# Substitutions in a minibinder against a CoA-binding domain

The target was a CoA-binding domain from Candidatus Aminicenantes.

Target sequence: MNGARNKINEFLNEKEIAVVGASRNPAKYGNIVFKKLKSAGYLVYPVNPRADLVDGQRAYPDLASLPETVRAAVVVVPPEISEKIAAQAVAAGFRYIWFQPGAESETAISLLEAAGISVIHGTCLLVRVSP

Starting binder sequence: MSEELKAKAKALKEVFDKYKDNPDAAKAAKAQIKAFDELAKDIKDEDLKDALAEVFQEKFFEQMDKLGILYGKDPDSYV

Predicted starting complex, target first:
Amino acid sequence: MNGARNKINEFLNEKEIAVVGASRNPAKYGNIVFKKLKSAGYLVYPVNPRADLVDGQRAYPDLASLPETVRAAVVVVPPEISEKIAAQAVAAGFRYIWFQPGAESETAISLLEAAGISVIHGTCLLVRVSP
Amino acid sequence: MSEELKAKAKALKEVFDKYKDNPDAAKAAKAQIKAFDELAKDIKDEDLKDALAEVFQEKFFEQMDKLGILYGKDPDSYV
Repeated sequence: MNGARNKINEFLNEKEIAVVGASRNPAKYGNIVFKKLKSAGYLVYPVNPRADLVDGQRAYPDLASLPETVRAAVVVVPPEISEKIAAQAVAAGFRYIWFQPGAESETAISLLEAAGISVIHGTCLLVRVSP
Repeated sequence: MSEELKAKAKALKEVFDKYKDNPDAAKAAKAQIKAFDELAKDIKDEDLKDALAEVFQEKFFEQMDKLGILYGKDPDSYV
């Protein structure tokens, strides 16, 4: 077993997961990720500064506005936004950040790793979460 | 590539082909994810499961990117 599988398992052991880039549009990847996690039994917090609600649930504008107990976030936004999210995660004391394919930024990853935050990237959450 | 992986990868790719022209992207994604879950549920070899996941990932993101719905702008997205 390699370290990547260990990081994935540690992330998925968190009960509360933020979805950065959760969208109201059911065709968007951020909505698909949000629904997959909810159907798997996670307590999921949509983060989207441009939406008040996602699927009838309160959306949060940033990581700082989340309950302090939320320590894990999956990131489903373009790389330039991911860099801003990484800074927020460091400031808010997050433990686990998972960048979905297409969301990665080397700058964001380096910032998080330098802060001791566990980073997952290069793999899709949709096929790692058990139904 | 093991024969089990080849068979499951082929089955998975056929599901992607079945939905490639479906205008309802949410329905297509749900079906493709369900197909992966069904094909993977009995796999005990974690390396085989990881390999099948990589096949899903490649096909899924190629499709979503082609359709412009992965990280494109709209009023409901982050950008």

All structures and outcomes here come from computed predictions, not from measurements of affinity.

## Round 1: Y71→N

Y71→N, in the binder's C-terminal loop, was predicted to weaken binding. The tyrosine had rested against target Y29, V76, V77, P78 and G102 and hydrogen-bonded to the backbone of P101. Asparagine kept only the Y29 contact, suggesting that a small polar side chain could not fill this largely nonpolar site. The starting design remained the template, the best design so far and the basis for the next substitution.

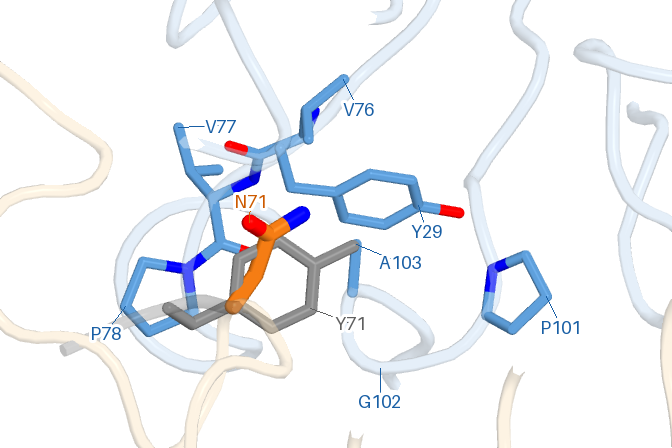
Y71→N near target Y29, V76, V77, P78 and P101, with the old side chain gray, the new one orange and target residues blue. Here and below, any dashes link polar atoms that lie close in one sampled model; the text follows the consensus of the predictions, so the two can differ.

## Round 2: Q57→D and I69→Q

With Q57→D in helix 3 and I69→Q in the loop, the modelled interface deteriorated sharply. Binder Q57 had lain against target P101, T123 and C124, hydrogen-bonding to the backbone of G122 and C124, while I69 only grazed target A27, K28 and Y29. The variant could not be placed reliably on the target. A short, charged aspartate may have suited glutamine's site poorly, but the two effects could not be separated. Neither substitution was kept.

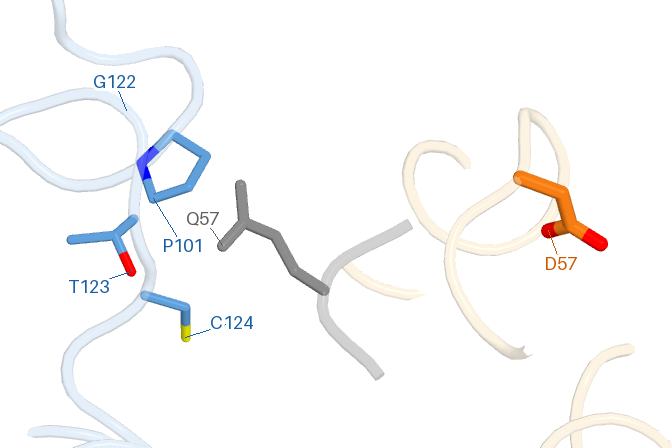
Q57→D, with the variant laid onto the earlier pose, beside target P101, G122, T123 and C124.

## Round 3: I33→F

I33→F, in helix 2, was expected to reduce affinity. Isoleucine had touched target K36 and L126, whereas phenylalanine touched L126 and V127. Binder Q57 and Y71 gained hydrogen bonds, but binder A26, A29 and F60 lost their contacts with target P26, I32 and Y29, respectively. The bulkier ring may have unsettled the neighbouring packing, and the template kept isoleucine.

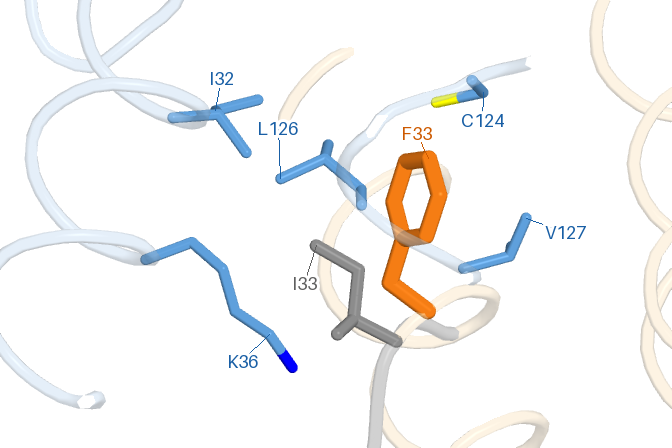
I33→F among target I32, K36, L126 and V127.

## Round 4: E46→S and S77→M

E46→S in helix 3 and S77→M in the loop left predicted binding about the same. Serine settled against target R5, which glutamate had only brushed, and methionine reached target P78. Binder Y78 and V79 gained backbone hydrogen bonds, while binder D76 lost its salt bridge to target R24 and its hydrogen bond to N48. The loop seemed to trade comparable contacts, and the pair was not adopted.

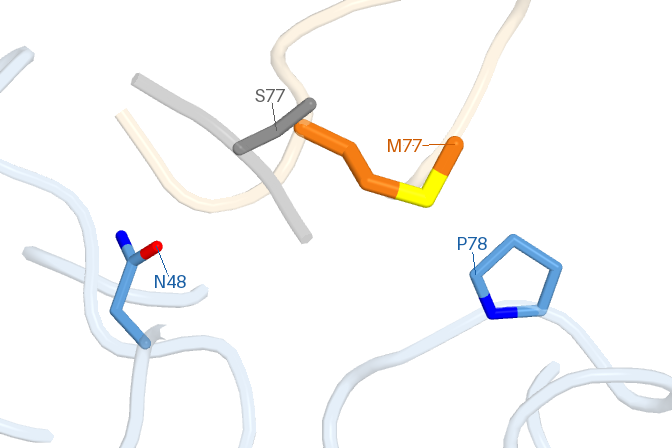
S77→M near target N48 and P78.

## Round 5: Q57→E and I69→Y

Q57→E and I69→Y together were predicted to strengthen binding. Glutamate, as long as glutamine but negatively charged, kept the hydrogen bond to the backbone of target C124. It gave up P101 and G122, but gained a hydrogen bond to T123, contact with V127 and a salt bridge to R128. Tyrosine lay against target A27 and K28, its broad ring covering a surface that isoleucine had hardly reached. Either could have contributed, and both entered the new template.

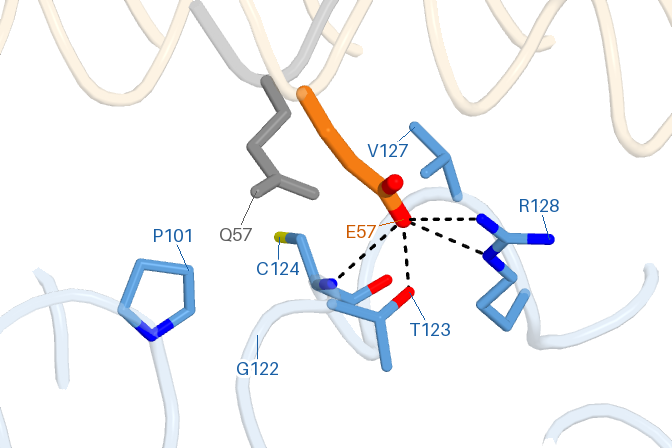
Q57→E beside target P101, G122, T123, C124, V127 and R128.

## Round 6: I33→K

I33→K brought a large predicted loss. In the template, binder I33 sat against target L126; with lysine, no dependable binding arrangement emerged. A positive charge probably fitted badly against that leucine and near target K36. Taken with round 3, this suggested that the site preferred a nonpolar side chain of moderate size. Isoleucine stayed.

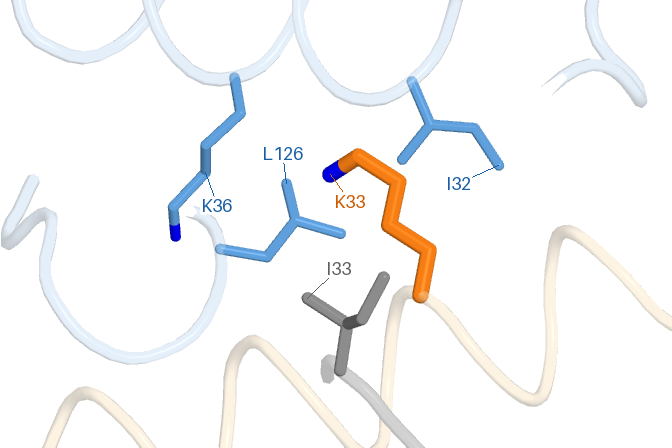
I33→K near target I32, K36 and L126.

## Round 7: A53→D and F56→Y

A53→D and F56→Y, both in helix 3, made the binder much less likely to bind, by the model. Both positions still touched target V127, and the aspartate even formed a salt bridge to target R128, although binder Y69 lost contact with target K28. Placing a carboxylate and a hydroxyl against a valine may have cost more in shed water than the salt bridge repaid. Neither could be blamed alone, and both were dropped.

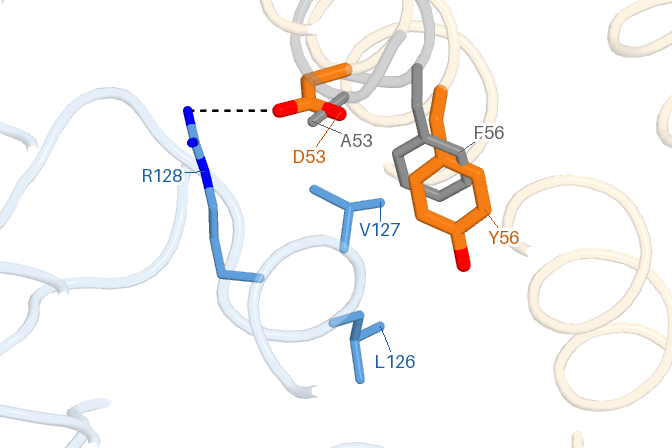
A53→D and F56→Y beside target L126, V127 and R128.

## Round 8: A26→W and V79→Q

The modelled interface deteriorated with A26→W in helix 2 and V79→Q at the C-terminus. Alanine had only skimmed target A27, whereas tryptophan leaned on target I32 and K35. Position 79 stayed at the fringe of target R50 and I81. Binder A53 and E57 both lost contact with target V127, so the large ring may have shifted the binder, though its effect was not isolated. The template was unchanged.

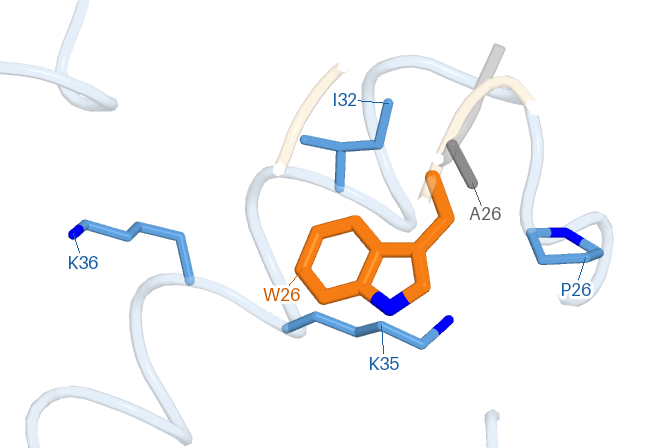
A26→W, with the old binder laid onto the new pose, near target P26, I32, K35 and K36.

## Round 9: L5→F

L5→F, in helix 1, made no clear difference to predicted affinity. Neither side chain made lasting contact with the target. Elsewhere, binder F61 regained target Y29 and C124, and binder D76 lost its salt bridge to target R24, but these distant shifts had no evident link to the substitution. Leucine was retained.

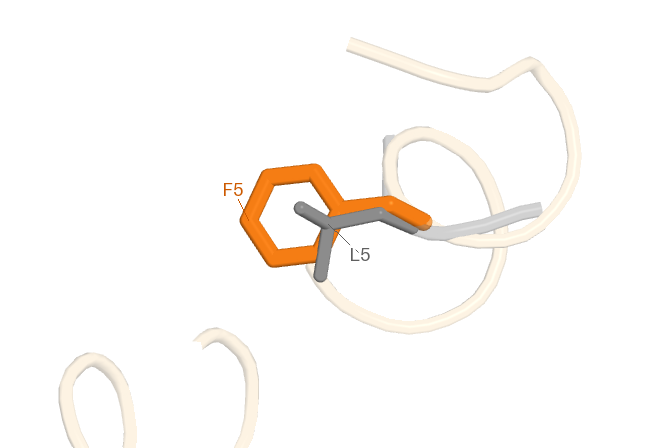
L5→F, with no target residue close enough to be drawn.

## Round 10: D74→R and Y78→W

Predicted binding held roughly level with the loop substitutions D74→R and Y78→W. Arginine gave up the aspartate's salt bridge to target K28 and found no stable partner. Tryptophan occupied much of the tyrosine's site, including target V20, P49, V77 and I81, adding R50 but losing V47 and I85. One aromatic ring apparently stood in for the other, and the pair was not carried forward.

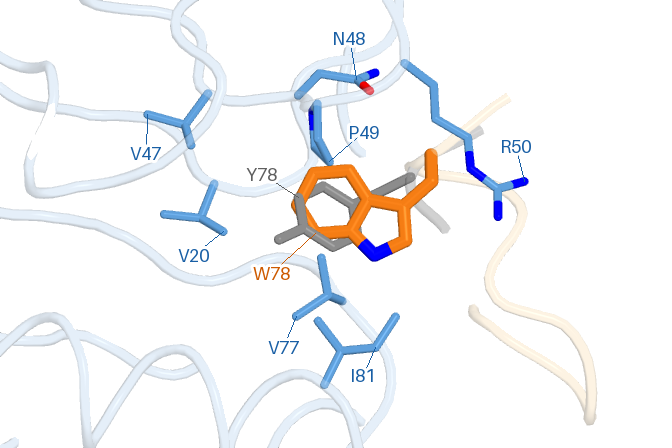
Y78→W among target V20, V47, N48, P49, R50, V77 and I81.

## Round 11: F56→Q

F56→Q was expected to reduce affinity greatly. Glutamine still touched target V127, but binder A53 lost that contact, and binder E57 lost both its packing and its backbone hydrogen bond at target C124. An amide was probably a poor replacement for a hydrophobic ring against valine. This agreed with round 7, where position 56 had also become more polar. Phenylalanine remained.

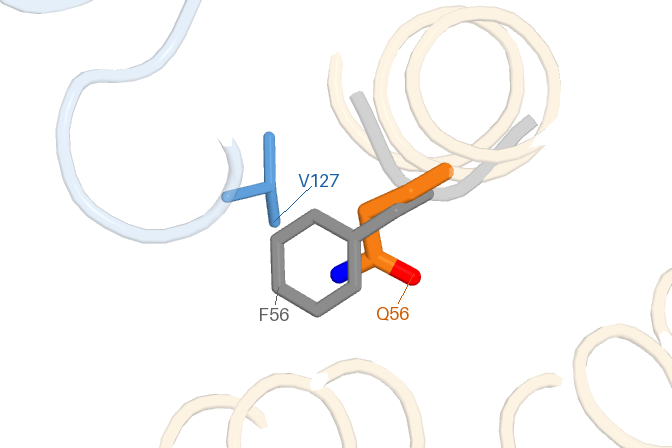
F56→Q beside target V127.

## Round 12: E57→D and Y71→F

Combining E57→D with Y71→F produced a large predicted loss. The model found no trustworthy placement, leaving the fate of binder E57's contacts with target T123, C124, V127 and R128 uncertain. The same held for binder Y71 against target V77, P78 and G102. Aspartate at 57 had now appeared in two severe predicted losses, but never alone, and removing the tyrosine hydroxyl might also have mattered. Both were discarded.

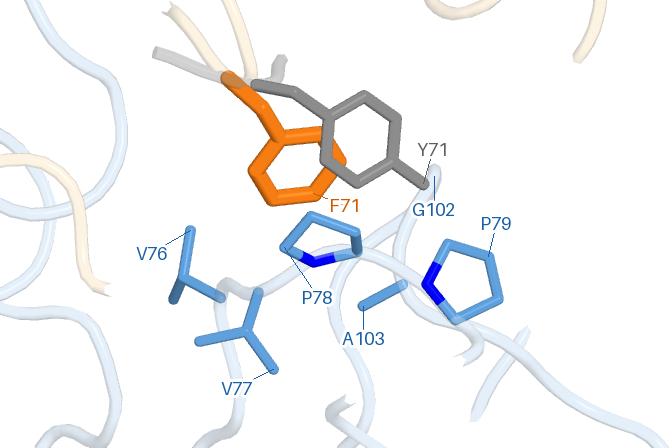
Y71→F near target V76, V77, P78, G102 and A103.

## Round 13: E57→A

E57→A left the modelled interface about as good as before. Alanine still touched target T123 and C124, without the hydrogen bonds or the R128 salt bridge, and binder F56 gained contact with C124. Glutamate's polar contacts therefore seemed dispensable, which hinted that Y69 had mattered in round 5. Shortness alone could not explain the aspartate variants either; a charge held in the wrong place was more plausible. The template kept E57.

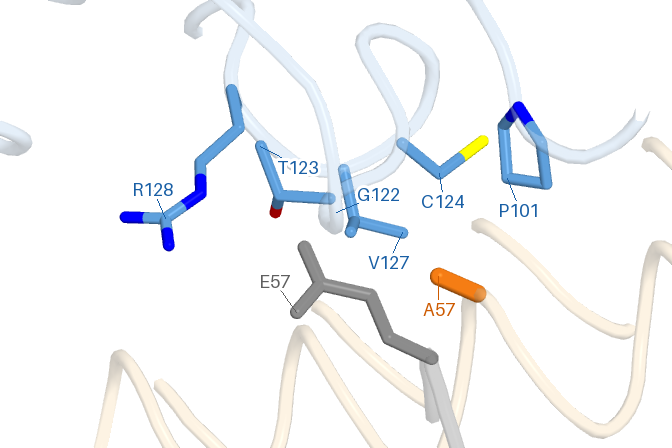
E57→A beside target P101, T123, C124, V127 and R128.

## Round 14: F36→S and E46→D

F36→S in helix 2 and E46→D in helix 3 were predicted to weaken binding severely. Serine lost the phenylalanine's contact with target V127, as did binder E57, and aspartate lost the glutamate's marginal contact with target R5. Because position 46 had accepted serine in round 4, removal of the ring at 36 was the likelier cause, though it was not tested alone. Neither was kept.

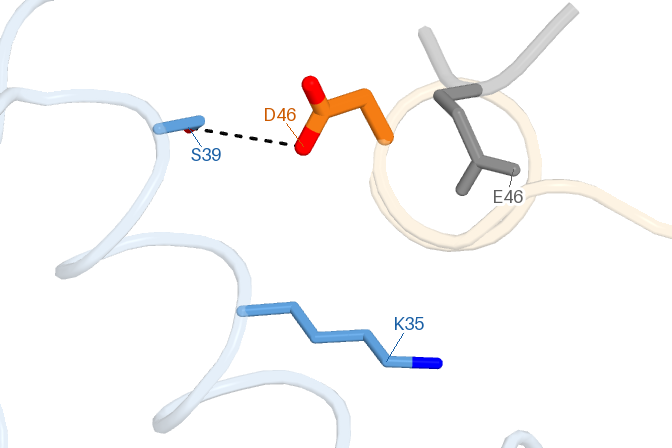
E46→D, with the old binder laid onto the new pose, shown with target K35 and S39.

## Round 15: Y78→R

With Y78→R, expected affinity hardly moved. Tyrosine had nestled among target V20, G21, V47, N48, P49, V77, I81 and I85, while arginine merely brushed target P78 and E80. Binder F61 regained target Y29 and C124, which may have compensated, but the contacts did not readily explain such tolerance. The tyrosine's site seemed less important than it looked. The template stayed as it was.

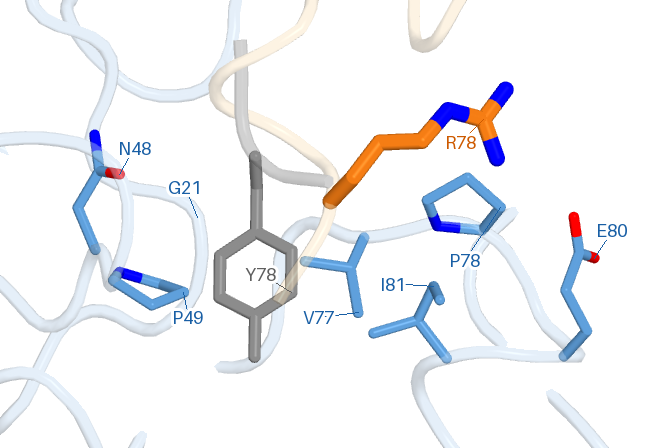
Y78→R near target N48, P49, V77, P78, E80 and I81.

## Round 16: D74→G

D74→G gave neither a clear predicted gain nor a loss. Removing the side chain removed the salt bridge to target K28, and glycine made no consistent contact. As in round 10, this ion pair appeared to contribute little, perhaps because water competes well for charges on a loop. Aspartate was left in place.

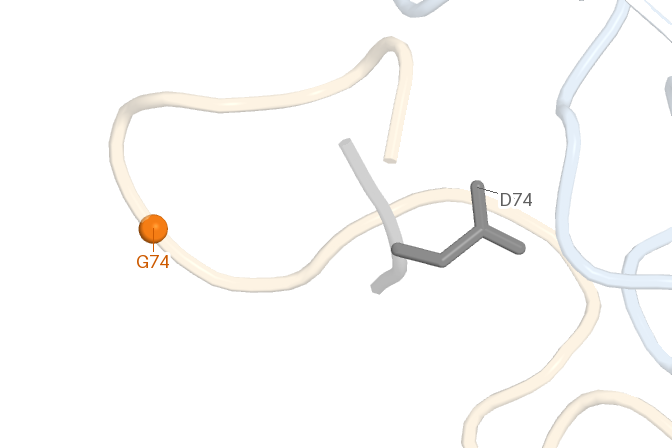
D74→G, with the old binder laid onto the new pose and no target residue close enough to be drawn.

## Round 17: F36→V and Y78→W

F36→V with Y78→W was less likely to bind than the template, by the model. Valine still reached target V127, while tryptophan this time held only target P49 and I81. Since position 78 had tolerated both tryptophan and arginine, suspicion fell on the smaller side chain at 36. Valine may have preserved some of the hydrophobic cover that serine lost entirely in round 14. The pair was set aside.

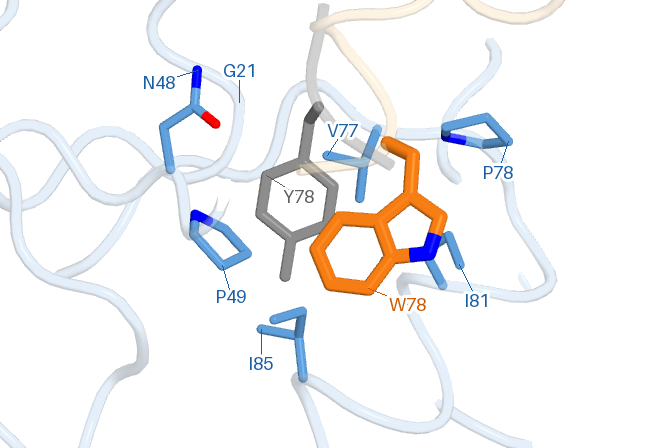
Y78→W near target N48, P49, V77, I81 and I85.

## Round 18: K49→R

K49→R, in helix 3, was expected to enhance affinity. Neither lysine nor arginine made a persistent contact with the target. However, binder E46, about one helical turn away, now lay against target R5 and formed a salt bridge with it. Arginine may have helped position that glutamate, although the same bridge had appeared in round 7 without rescuing the variant. R49 joined the template.

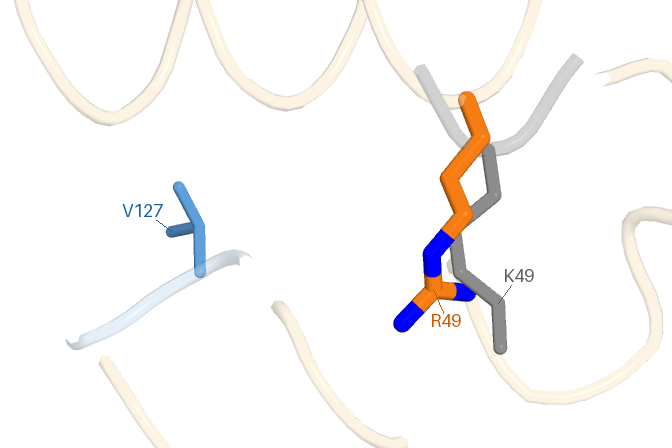
K49→R shown with target V127.

## What the target wanted from a binder

The best design carried K49→R, Q57→E and I69→Y, and its confidently modelled interface was a large improvement over the start.

Final binder sequence: MSEELKAKAKALKEVFDKYKDNPDAAKAAKAQIKAFDELAKDIKDEDLRDALAEVFEEKFFEQMDKLGYLYGKDPDSYV

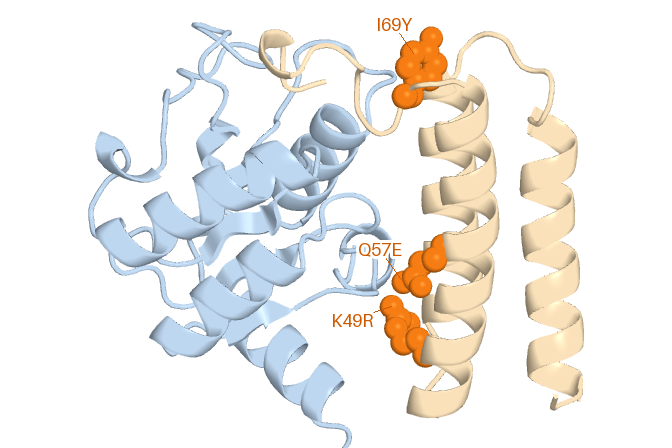
The final complex, with the target pale blue, the binder pale orange and side chains that differ from the start as orange spheres.

The predictions favored hydrophobic cover over target L126 and V127. That meant a medium-sized aliphatic residue at binder position 33, phenylalanine at 56, and probably phenylalanine at 36 and alanine at 53. In the loop, they favored Y71 against target V76–P78 and P101–A103, and probably Y69 along target A27–Y29. Binder F60, M64 and L70 also covered target Y29, but were never varied.

Binder position 57 accepted glutamate or alanine beside target T123 and C124. Binder E46, D47 and D50 formed salt bridges with target R5, with D50 also reaching R128, and R49 seemed to help indirectly. Binder positions 5, 74 and 78 tolerated the replacements tried.

The predictions argued against polar or charged side chains on the L126–V127 patch, an aromatic ring at binder position 33, and a small polar residue at 71. Aspartate at 57, smaller residues at 36 and tryptophan at 26 were also disfavored, though only tested in pairs. An added salt bridge or hydrogen bond was no guarantee of a predicted gain when the nonpolar packing was disturbed.